The target was a PIN domain-containing protein.

Target sequence: MKVELRLPAEAPANEPARPVVVDTNVALDLLIFSDPRTAPLRTLLAQGRLAWIATQVMRDELERVLAYPHIVERMNYYRVSAEQVLAAFDAQARLVEIAPKVAYVCKDADDQKFIDLAAAHRAILLSKDKAVICMRKRLVNLGADVATEVVWAPANEAAASVLA

Starting nanobody, numbered sequentially along the chain: EVQLVESGGGQVETGGSLRLSCQASGSISSIILMAWFRQRPGKEREFVATIDYSDDSTTYGSSVKGRFTISRDNAKSTVYLQMNSLKPEDTAVYYCYADWRGGLSWGQGTQVTVSS

Predicted structure:
């Protein structure tokens, strides 16, 4: 399932950073796999147009996932250690307080924390989990935009967005 | 670890040009993205340009687009910022930045001064 969030490549001079919540699988794509589909996310974080927020519980989950055998194998391929991945997370994500639970319950209980945080901060939520994506319309009403990836808006779409 | 050293800063008149260089060393094969930032007097550090190593795509801040060009030379492990049509408001300390698998690295900065 693919849900794209389109953002313009040009950095606005005075736009405040929008918070982004990143589930564990997208964090692995960004920090270990360097998946080309995360290149816009990486650029937006570097530009300061998105601000990566997370809770300690989410960091703890990442740390546990880095010990899974198939993730260890992938880290060996990319020649990165779990310690390095956590350091990269710590350099880029800002730890915030755990958010209150929202009324909308995710079928995947392990993903509820990401939904709660995105709603509390009116954030972008990046997740590849169908259970999270299915909640997209409900979360829009709370100000959260759920997507599987961020992409650069086409030049003509970017111009139309500026005029709107 | 990735270390970054900037060079090429200096004083130039309005309308002039400068080329900044940033040489990376250490774990350079782990670099994913390079960028330039600047800090103008009394202002917060701001984004200038990025180059993503996965596809060589580039982005620019609105105040520099069309005047500045980021590029790289893989053989020299170096990223450049070509700055043309310089204005007094481009006066700043320019910082090189690397996103690499082990974290983020910043250079020490190089001063650019554009006189009227």
């Amino acid at each position: 399932m693919k849900v794209e969030l389109r953002l313009p490549a040009e950095a606005p001079a005075n736009e405040p950073a929008r918070p982004v919540v990143v589930d564990t699988n997208v964090a692995l794509d960004l920090l270990i796999f360097s998946d080309p589909r995360t290149a816009p996310l990486r650029t937006l974080l570097a530009q300061g147009r998105l601000a990566w927020i997370a809770t300690q519980v989410m960091r703890d989950e990442l740390e546990r996932v880095l010990a899974y055998p198939h993730i260890v194998e992938r880290m060996n391929y990319y020649r990165v250690s779990a310690e390095q991945v956590l350091a990269a997370f710590d350099a880029q994500a800002r730890l915030v307080e755990i958010a209150p639970k929202v009324a909308y319950v995710c079928k995947d209980a392990d993903d509820q924390k990401f939904i709660d945080l995105a709603a509390a901060h009116r954030a972008i939520l990046l997740s590849k989990d169908k259970a999270v994506i299915c909640m997209r319309k409900r979360l829009v009403n709370l100000g959260a935009d759920v997507a599987t990836e961020v992409v650069w808006a086409p030049a003509n779409e970017a111009a139309a967005s500026v005029l709107a | 670890e990735v270390q970054l050293v900037e060079s090429g800063g200096g004083q130039v008149e309005t309308g002039g040009s400068l080329r900044l260089s940033c040489q990376a060393s250490g774990s350079i094969s782990s670099i994913i993205l390079m960028a330039w930032f600047r800090q103008r007097p009394g202002k917060e550090r701001e984004f200038v340009a990025t180059i993503d190593y996965s596809d060589d795509s580039t982005t620019y801040g609105s105040s520099v687009k069309g005047r500045f060009t980021i590029s790289r030379d893989n053989a020299k492990s170096t990223v450049y910022l070509q700055m043309n049509s310089l204005k007094p408001e481009d006066t700043a300390v320019y910082y090189c930045y690397a996103d690499w698998r082990g974290g983020l690295s910043w250079g020490q900065g190089t001063q650019v001064t554009v006189s009227s």

All structures and effects on binding described here came from computation rather than measurement.

The first step combined Ile32Phe in CDR1, Asp56Gly in CDR2 and Leu104Val in CDR3, and was predicted to strengthen binding. The binder's Phe32 kept the contact with target Arg42 and also reached Ser34, plausibly thanks to its broader ring. Val104, like the leucine, rested against target Ala91 and Gln92, while position 56 had no lasting contact either way. The binder's Thr50 and Thr59 lost their packing against target Thr43, and its Arg101 lost a hydrogen bond to Ser34. No single edit could be credited, and all three entered the working design.

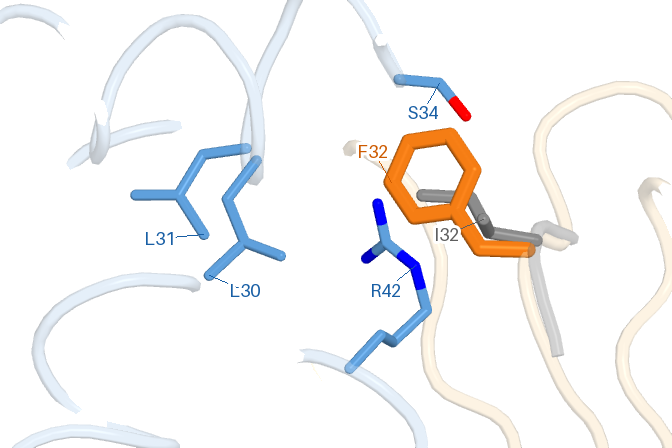
Ile32Phe near target Ser34 and Arg42, with the old side chain in gray, the new one in orange and target residues in blue. Dashes in these pictures mark polar contacts in a single prediction; some don't hold up in repeat predictions, and the text doesn't count them.

Phe32Tyr, Asp52Ile and Tyr53Phe came next, and were expected to reduce affinity sharply. The model found no reliable placement for the binder. Phe32 had lain against target Ser34 and Arg42, whereas in CDR2 Asp52 had only grazed Ala39 and Thr43, and Tyr53 had no regular partner. An added hydroxyl or a branched side chain may have fitted poorly. The edits were dropped.

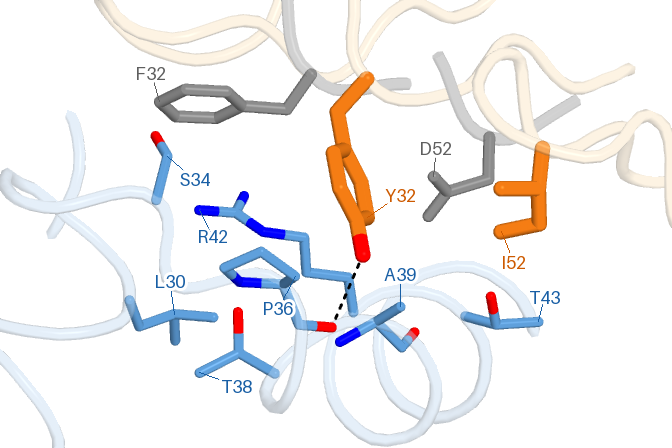
Phe32Tyr and Asp52Ile with target Ser34, Ala39, Arg42 and Thr43.

With Ser54Asn, Thr59His and Arg101Asn, the nanobody was less likely to bind, by the model. Asn54 gained a hydrogen bond to target Ser34, but His59 traded a hydrogen bond to Gln47 for contact with Ala9, Thr43 and Trp152. In CDR3, Arg101 had bonded to the backbone of target Ile32 and leaned on Tyr78 and Val80. The shorter asparagine still touched Val80 but bonded to the Tyr78 backbone instead. The new contacts apparently did not repay the old, and the working design stood.

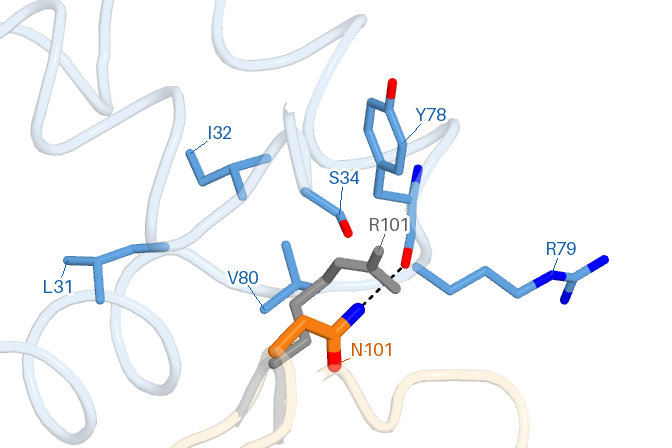
Arg101Asn among target Ile32, Tyr78 and Val80.

The CDR3 edits Asp99Ser, Arg101Leu and Gly102Met were predicted to be severely damaging. No dependable complex emerged, and they were set aside. Serine could not reproduce Asp99's salt bridge with target Arg42, nor could a leucine side chain donate a hydrogen bond to the backbone of target Ile32. Methionine added bulk where glycine had skimmed target Gln84, Ala87 and Ala88. Any of these could have contributed.

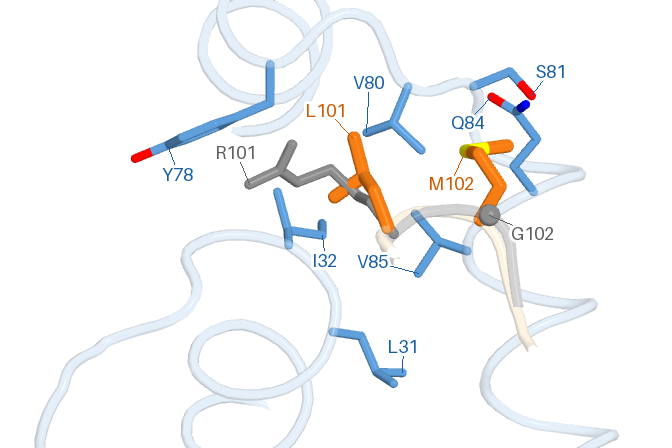
Arg101Leu and Gly102Met laid onto the earlier design's pose, near target Ile32, Tyr78, Val80 and Gln84.

Phe32Ser, Ser54Leu and Gly102Tyr together were predicted to diminish binding greatly. The binder's position became uncertain. Serine removed the ring that had covered target Ser34 and Arg42, and tyrosine put a large ring beside the helix bearing target Gln84. Ser54 had no consistent contact to lose. None of the edits was kept.

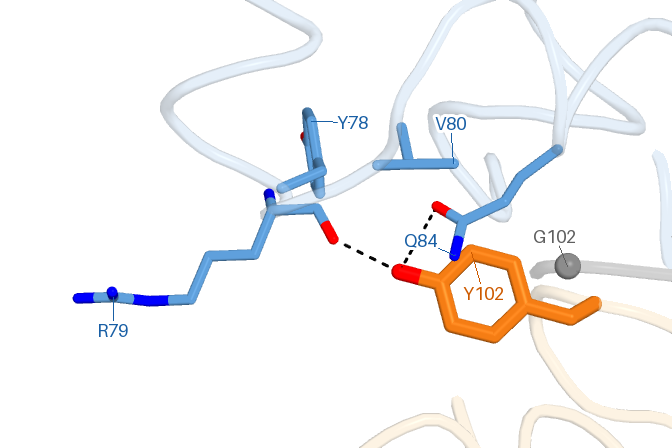
Gly102Tyr near target Tyr78, Arg79, Val80 and Gln84.

For Leu33Phe, Ser54Asp and Asp99Tyr, the prediction was much weaker binding. There was no trustworthy pose, and the working design was unchanged. Leu33 in CDR1 had fitted against target Arg42, Thr43 and Ala46, and Asp99 had paired with the charge of Arg42. Two aromatic rings here may have crowded the arginine while depriving it of its acidic partner.

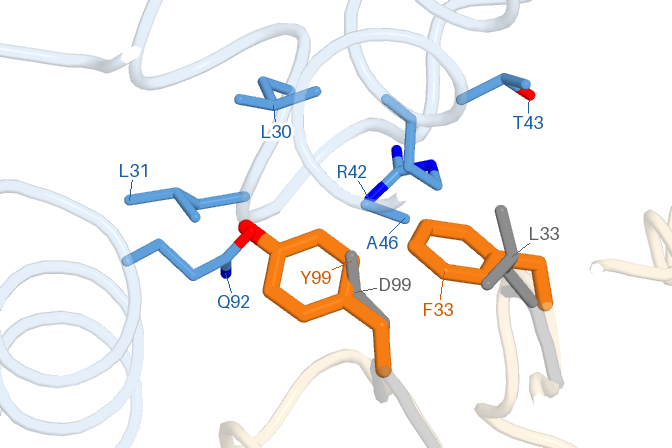
Asp99Tyr and Leu33Phe laid onto the earlier design's pose, beside target Arg42, Thr43 and Ala46.

Ser54Thr with Arg101Met was expected to reduce affinity steeply. The model could not settle on a binding mode, and the pair was discarded. Because Ser54 had no stable contact, suspicion fell mainly on position 101. Methionine offered a flexible chain for target Tyr78 and Val80, but lacked arginine's charge and its ability to donate a bond to the backbone of target Ile32.

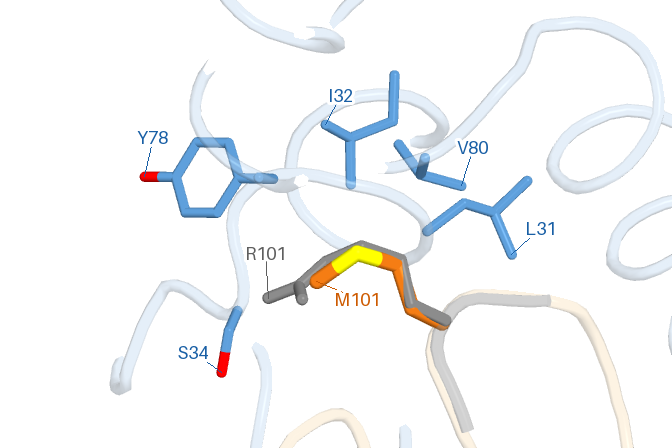
Arg101Met near target Ile32, Tyr78 and Val80.

The following step made Ser54Gly, Gly102Val and Val104Pro, and was predicted to be highly damaging. Gly54 brushed target Ser34, Pro36 and Arg42, Val102 pressed against Gln84, and the binder's Thr50 regained contact with Thr43. However, Pro104 kept target Ala91 while losing Gln92, and the salt bridge from binder Asp99 to target Arg42 disappeared. Replacing a flexible glycine and adding a rigid proline may have distorted CDR3. The edits were not retained.

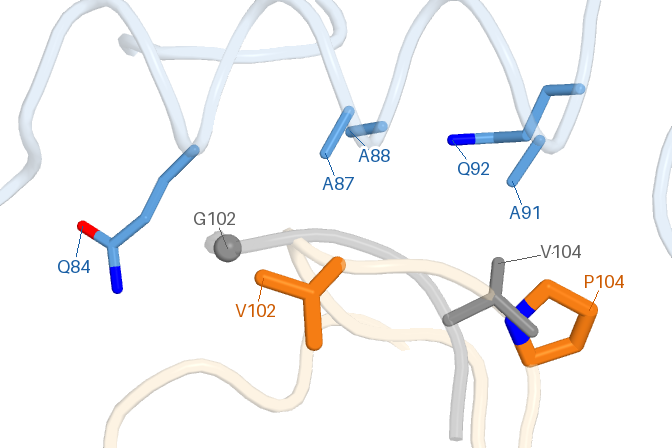
Gly102Val and Val104Pro along target Gln84, Ala88, Ala91 and Gln92.

Arg101Gln, tried alone, was predicted to weaken binding greatly. Yet glutamine preserved the hydrogen bond to the backbone of target Ile32 and the contacts with Tyr78 and Val80. It even added a bond to the Tyr78 backbone, and the binder's Thr59 settled against target Gln47. The contacts therefore did not explain the loss. Arginine's charge or length may have mattered, a reading consistent with the asparagine, leucine and methionine variants. Arg101 stayed.

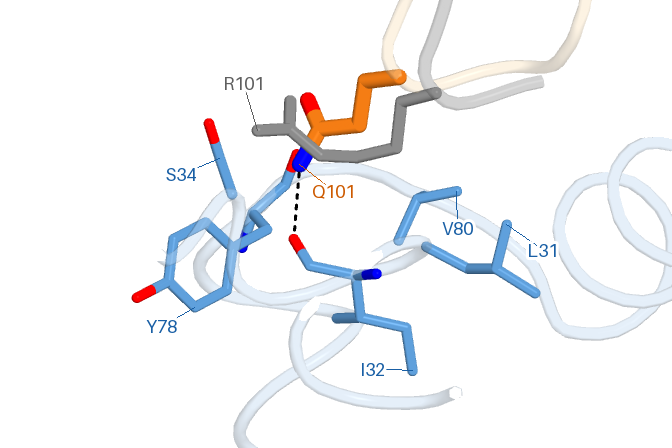
Arg101Gln with target Ile32, Tyr78 and Val80.

Thr50Ser, Asp99Gln and Gly102Val left the nanobody far less likely to bind, by the model. No credible arrangement was found, and the edits were abandoned. Thr50 in CDR2 had only light contact with target Thr43 and Ala46. Likelier causes were the neutral glutamine, which could not form a salt bridge with target Arg42, and the valine, which restricted CDR3 beside the target helix.

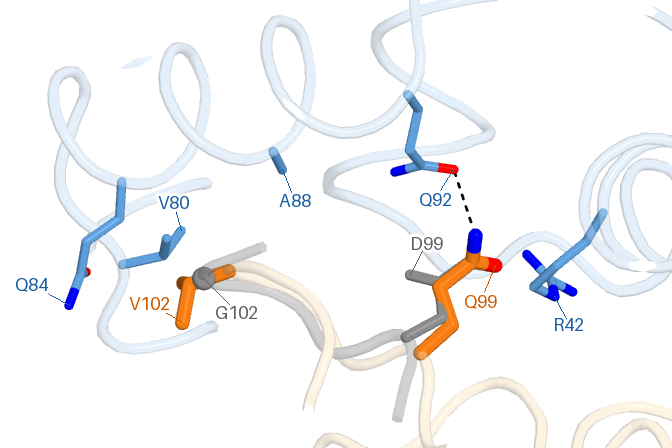
Asp99Gln and Gly102Val near target Arg42, Gln84 and Ala88.

Asp52Leu and Val104Thr were predicted to boost binding greatly. The contacts changed little and did not account for so large a gain. Leu52 grazed target Ala39 and Thr43 as aspartate had, and now Arg42 too, while Thr104 kept valine's contacts with Ala91 and Gln92. Leucine may have avoided the cost of partly burying a charge, although the earlier variant containing Ile52 showed that a nonpolar residue was no guarantee. Threonine's hydroxyl may have suited the polar surroundings of target Gln92. Both edits joined the working design, their shares unresolved.

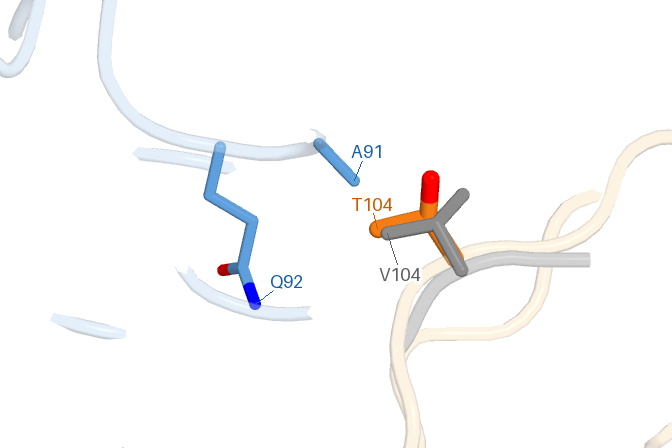
Val104Thr beside target Ala91 and Gln92.

On its own, Tyr53Phe was predicted to be tolerated, with essentially no change in binding. Neither ring made lasting contact with the target, so the hydroxyl seemed dispensable. This suggested that the second step's loss had come from Phe32Tyr or Asp52Ile, though the background now differed. The working design retained tyrosine.

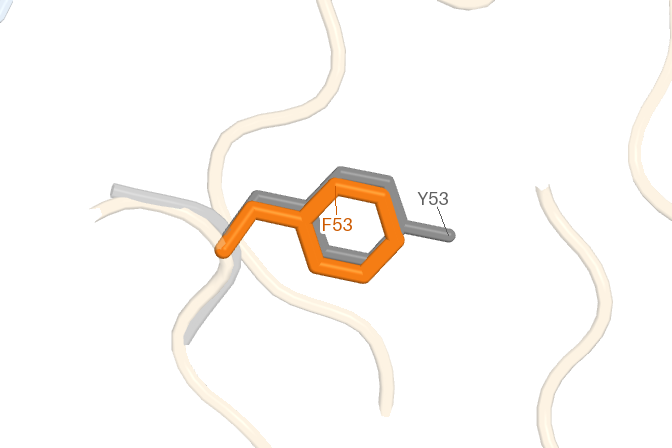
Tyr53Phe, with no target residue close enough to be drawn.

The single edit Tyr97Ser was expected to reduce affinity drastically. The binder could no longer be placed with confidence. Tyr97, at the base of CDR3, had made only glancing contact with target Ala46, too little to explain the result. Its ring may instead have supported the shape of the binding loop, and it was kept.

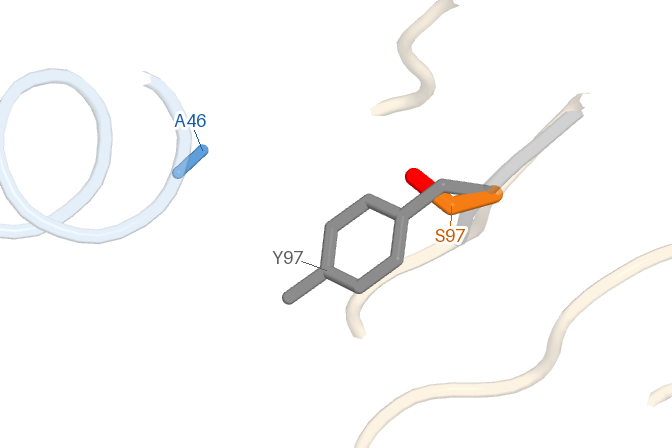
Tyr97Ser laid onto the earlier design's pose, near target Ala46.

Tyr97Leu with Gly102Asp was predicted to be very damaging. The modelled complex was unreliable, and neither edit was adopted. Leucine may have been an inadequate substitute for the ring near target Ala46. Alternatively, aspartate may have brought unwelcome bulk and charge toward target Gln84, Ala87 and Ala88.

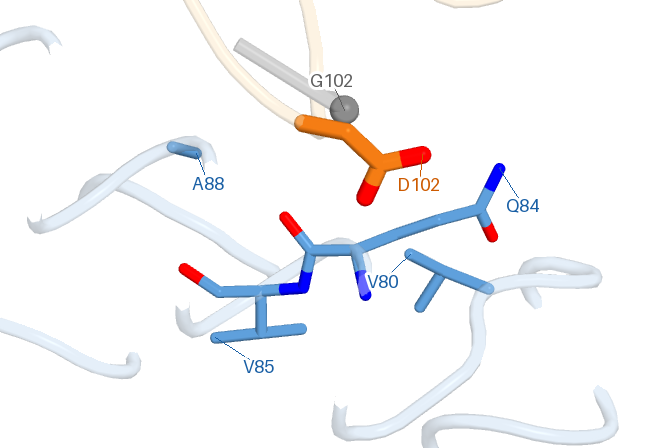
Gly102Asp laid onto the earlier design's pose, near target Val80, Gln84 and Ala88.

A step combining Leu33Asp, Thr59Met and Asp99Tyr was predicted to diminish binding severely. Asp33 took over the salt bridge to target Arg42 but gave up leucine's contact with Ala46. Tyr99 bonded to the backbone of target Leu30 and lay against Leu30, Arg42 and Gln92, while Met59 exchanged the Gln47 hydrogen bond for contact with Ala9 and Trp152.

The binder also shifted. Its Phe37 met target Ala46 and Gln47, and its Phe47 met Thr43, but its Lys65 lost a salt bridge to target Glu10 and its Thr104 left Ala91. Supplying an acid from another position apparently could not make up for these changes, and the working design remained.

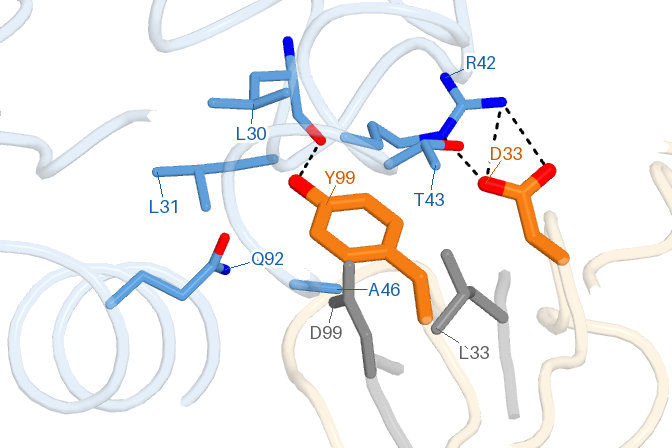
Asp99Tyr and Leu33Asp around target Leu30, Arg42, Ala46 and Gln92.

Asp99Tyr, Arg101Ile and Gly103Val made binding far less likely, by the model. No convincing pose resulted, and the set was dropped. It removed both the acid facing target Arg42 and the arginine bonded to the backbone of target Ile32, while enlarging a glycine that had just touched Ala88. Losing both polar anchors was a plausible cause.

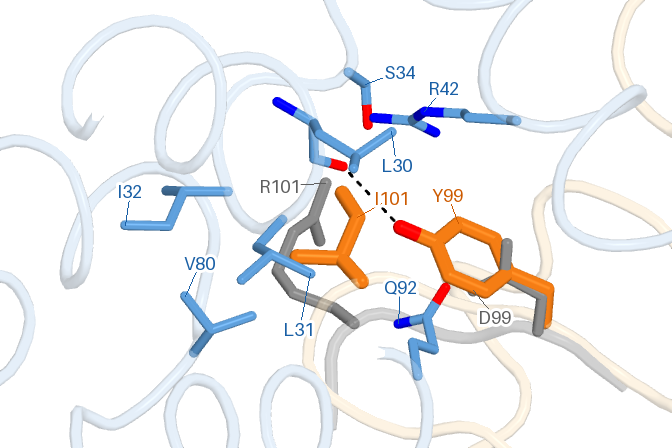
Arg101Ile and Asp99Tyr near target Ile32, Arg42 and Val80.

Trp100Phe in CDR3 was expected to enhance affinity. Neither side chain touched the target consistently, so direct contacts offered no explanation. The smaller ring may have helped the loop position the neighbouring Asp99 and Arg101. The edit was carried forward.

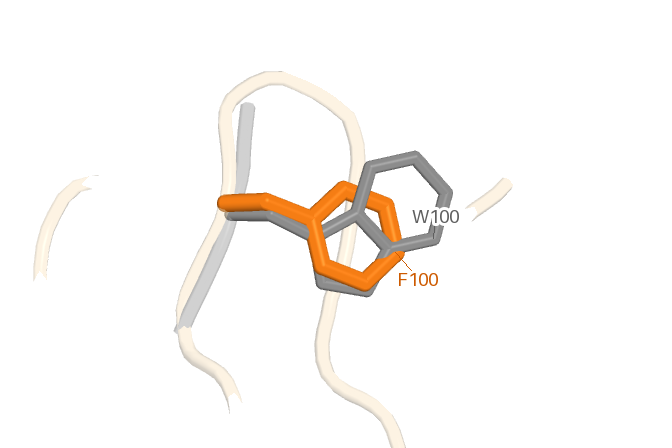
Trp100Phe, with no target residue near enough to be shown.

The best design overall differed from the start by Ile32Phe, Asp52Leu, Asp56Gly, Trp100Phe and Leu104Thr. It was predicted to bind far more strongly, with a confidently modelled interface.

Its sequence: EVQLVESGGGQVETGGSLRLSCQASGSISSIFLMAWFRQRPGKEREFVATILYSDGSTTYGSSVKGRFTISRDNAKSTVYLQMNSLKPEDTAVYYCYADFRGGTSWGQGTQVTVSS

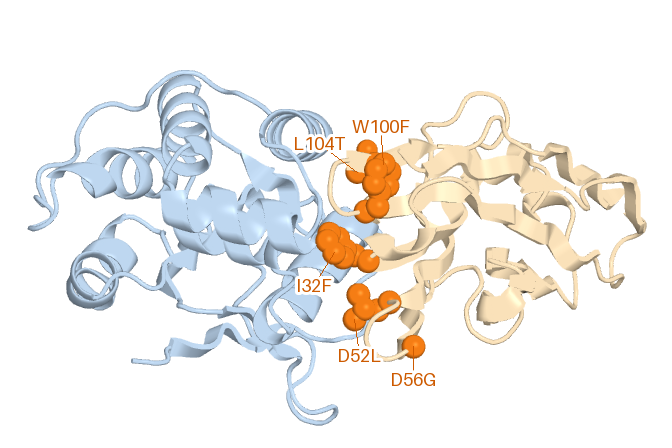
The whole final complex, with the target in pale blue, the binder in pale orange and side chains that differ from the start as orange spheres.

The predictions favored a binder that surrounded target Arg42 with an acid at position 99, an aromatic ring at 32 that also reached Ser34, and a leucine at 33 that also met Ala46. They favored arginine at 101, bonded to the backbone of target Ile32 and lying against Tyr78 and Val80, and a small polar threonine at 104 against Ala91 and Gln92. In the best design, the binder's Phe47 and Thr59 engaged target Gln47, and its Lys65 paired with Glu10. With little or no direct contact, tyrosine at 97 and phenylalanine at 100 were also preferred, as was leucine at 52 in combination with Thr104.

The clearest things to avoid were neutral replacements for the binder's Arg101, even one that kept its contacts, and shrinking Tyr97 to serine. Every variant that replaced Asp99 or enlarged Gly102 or Gly103 was also predicted to bind much more weakly, though those edits always came with others.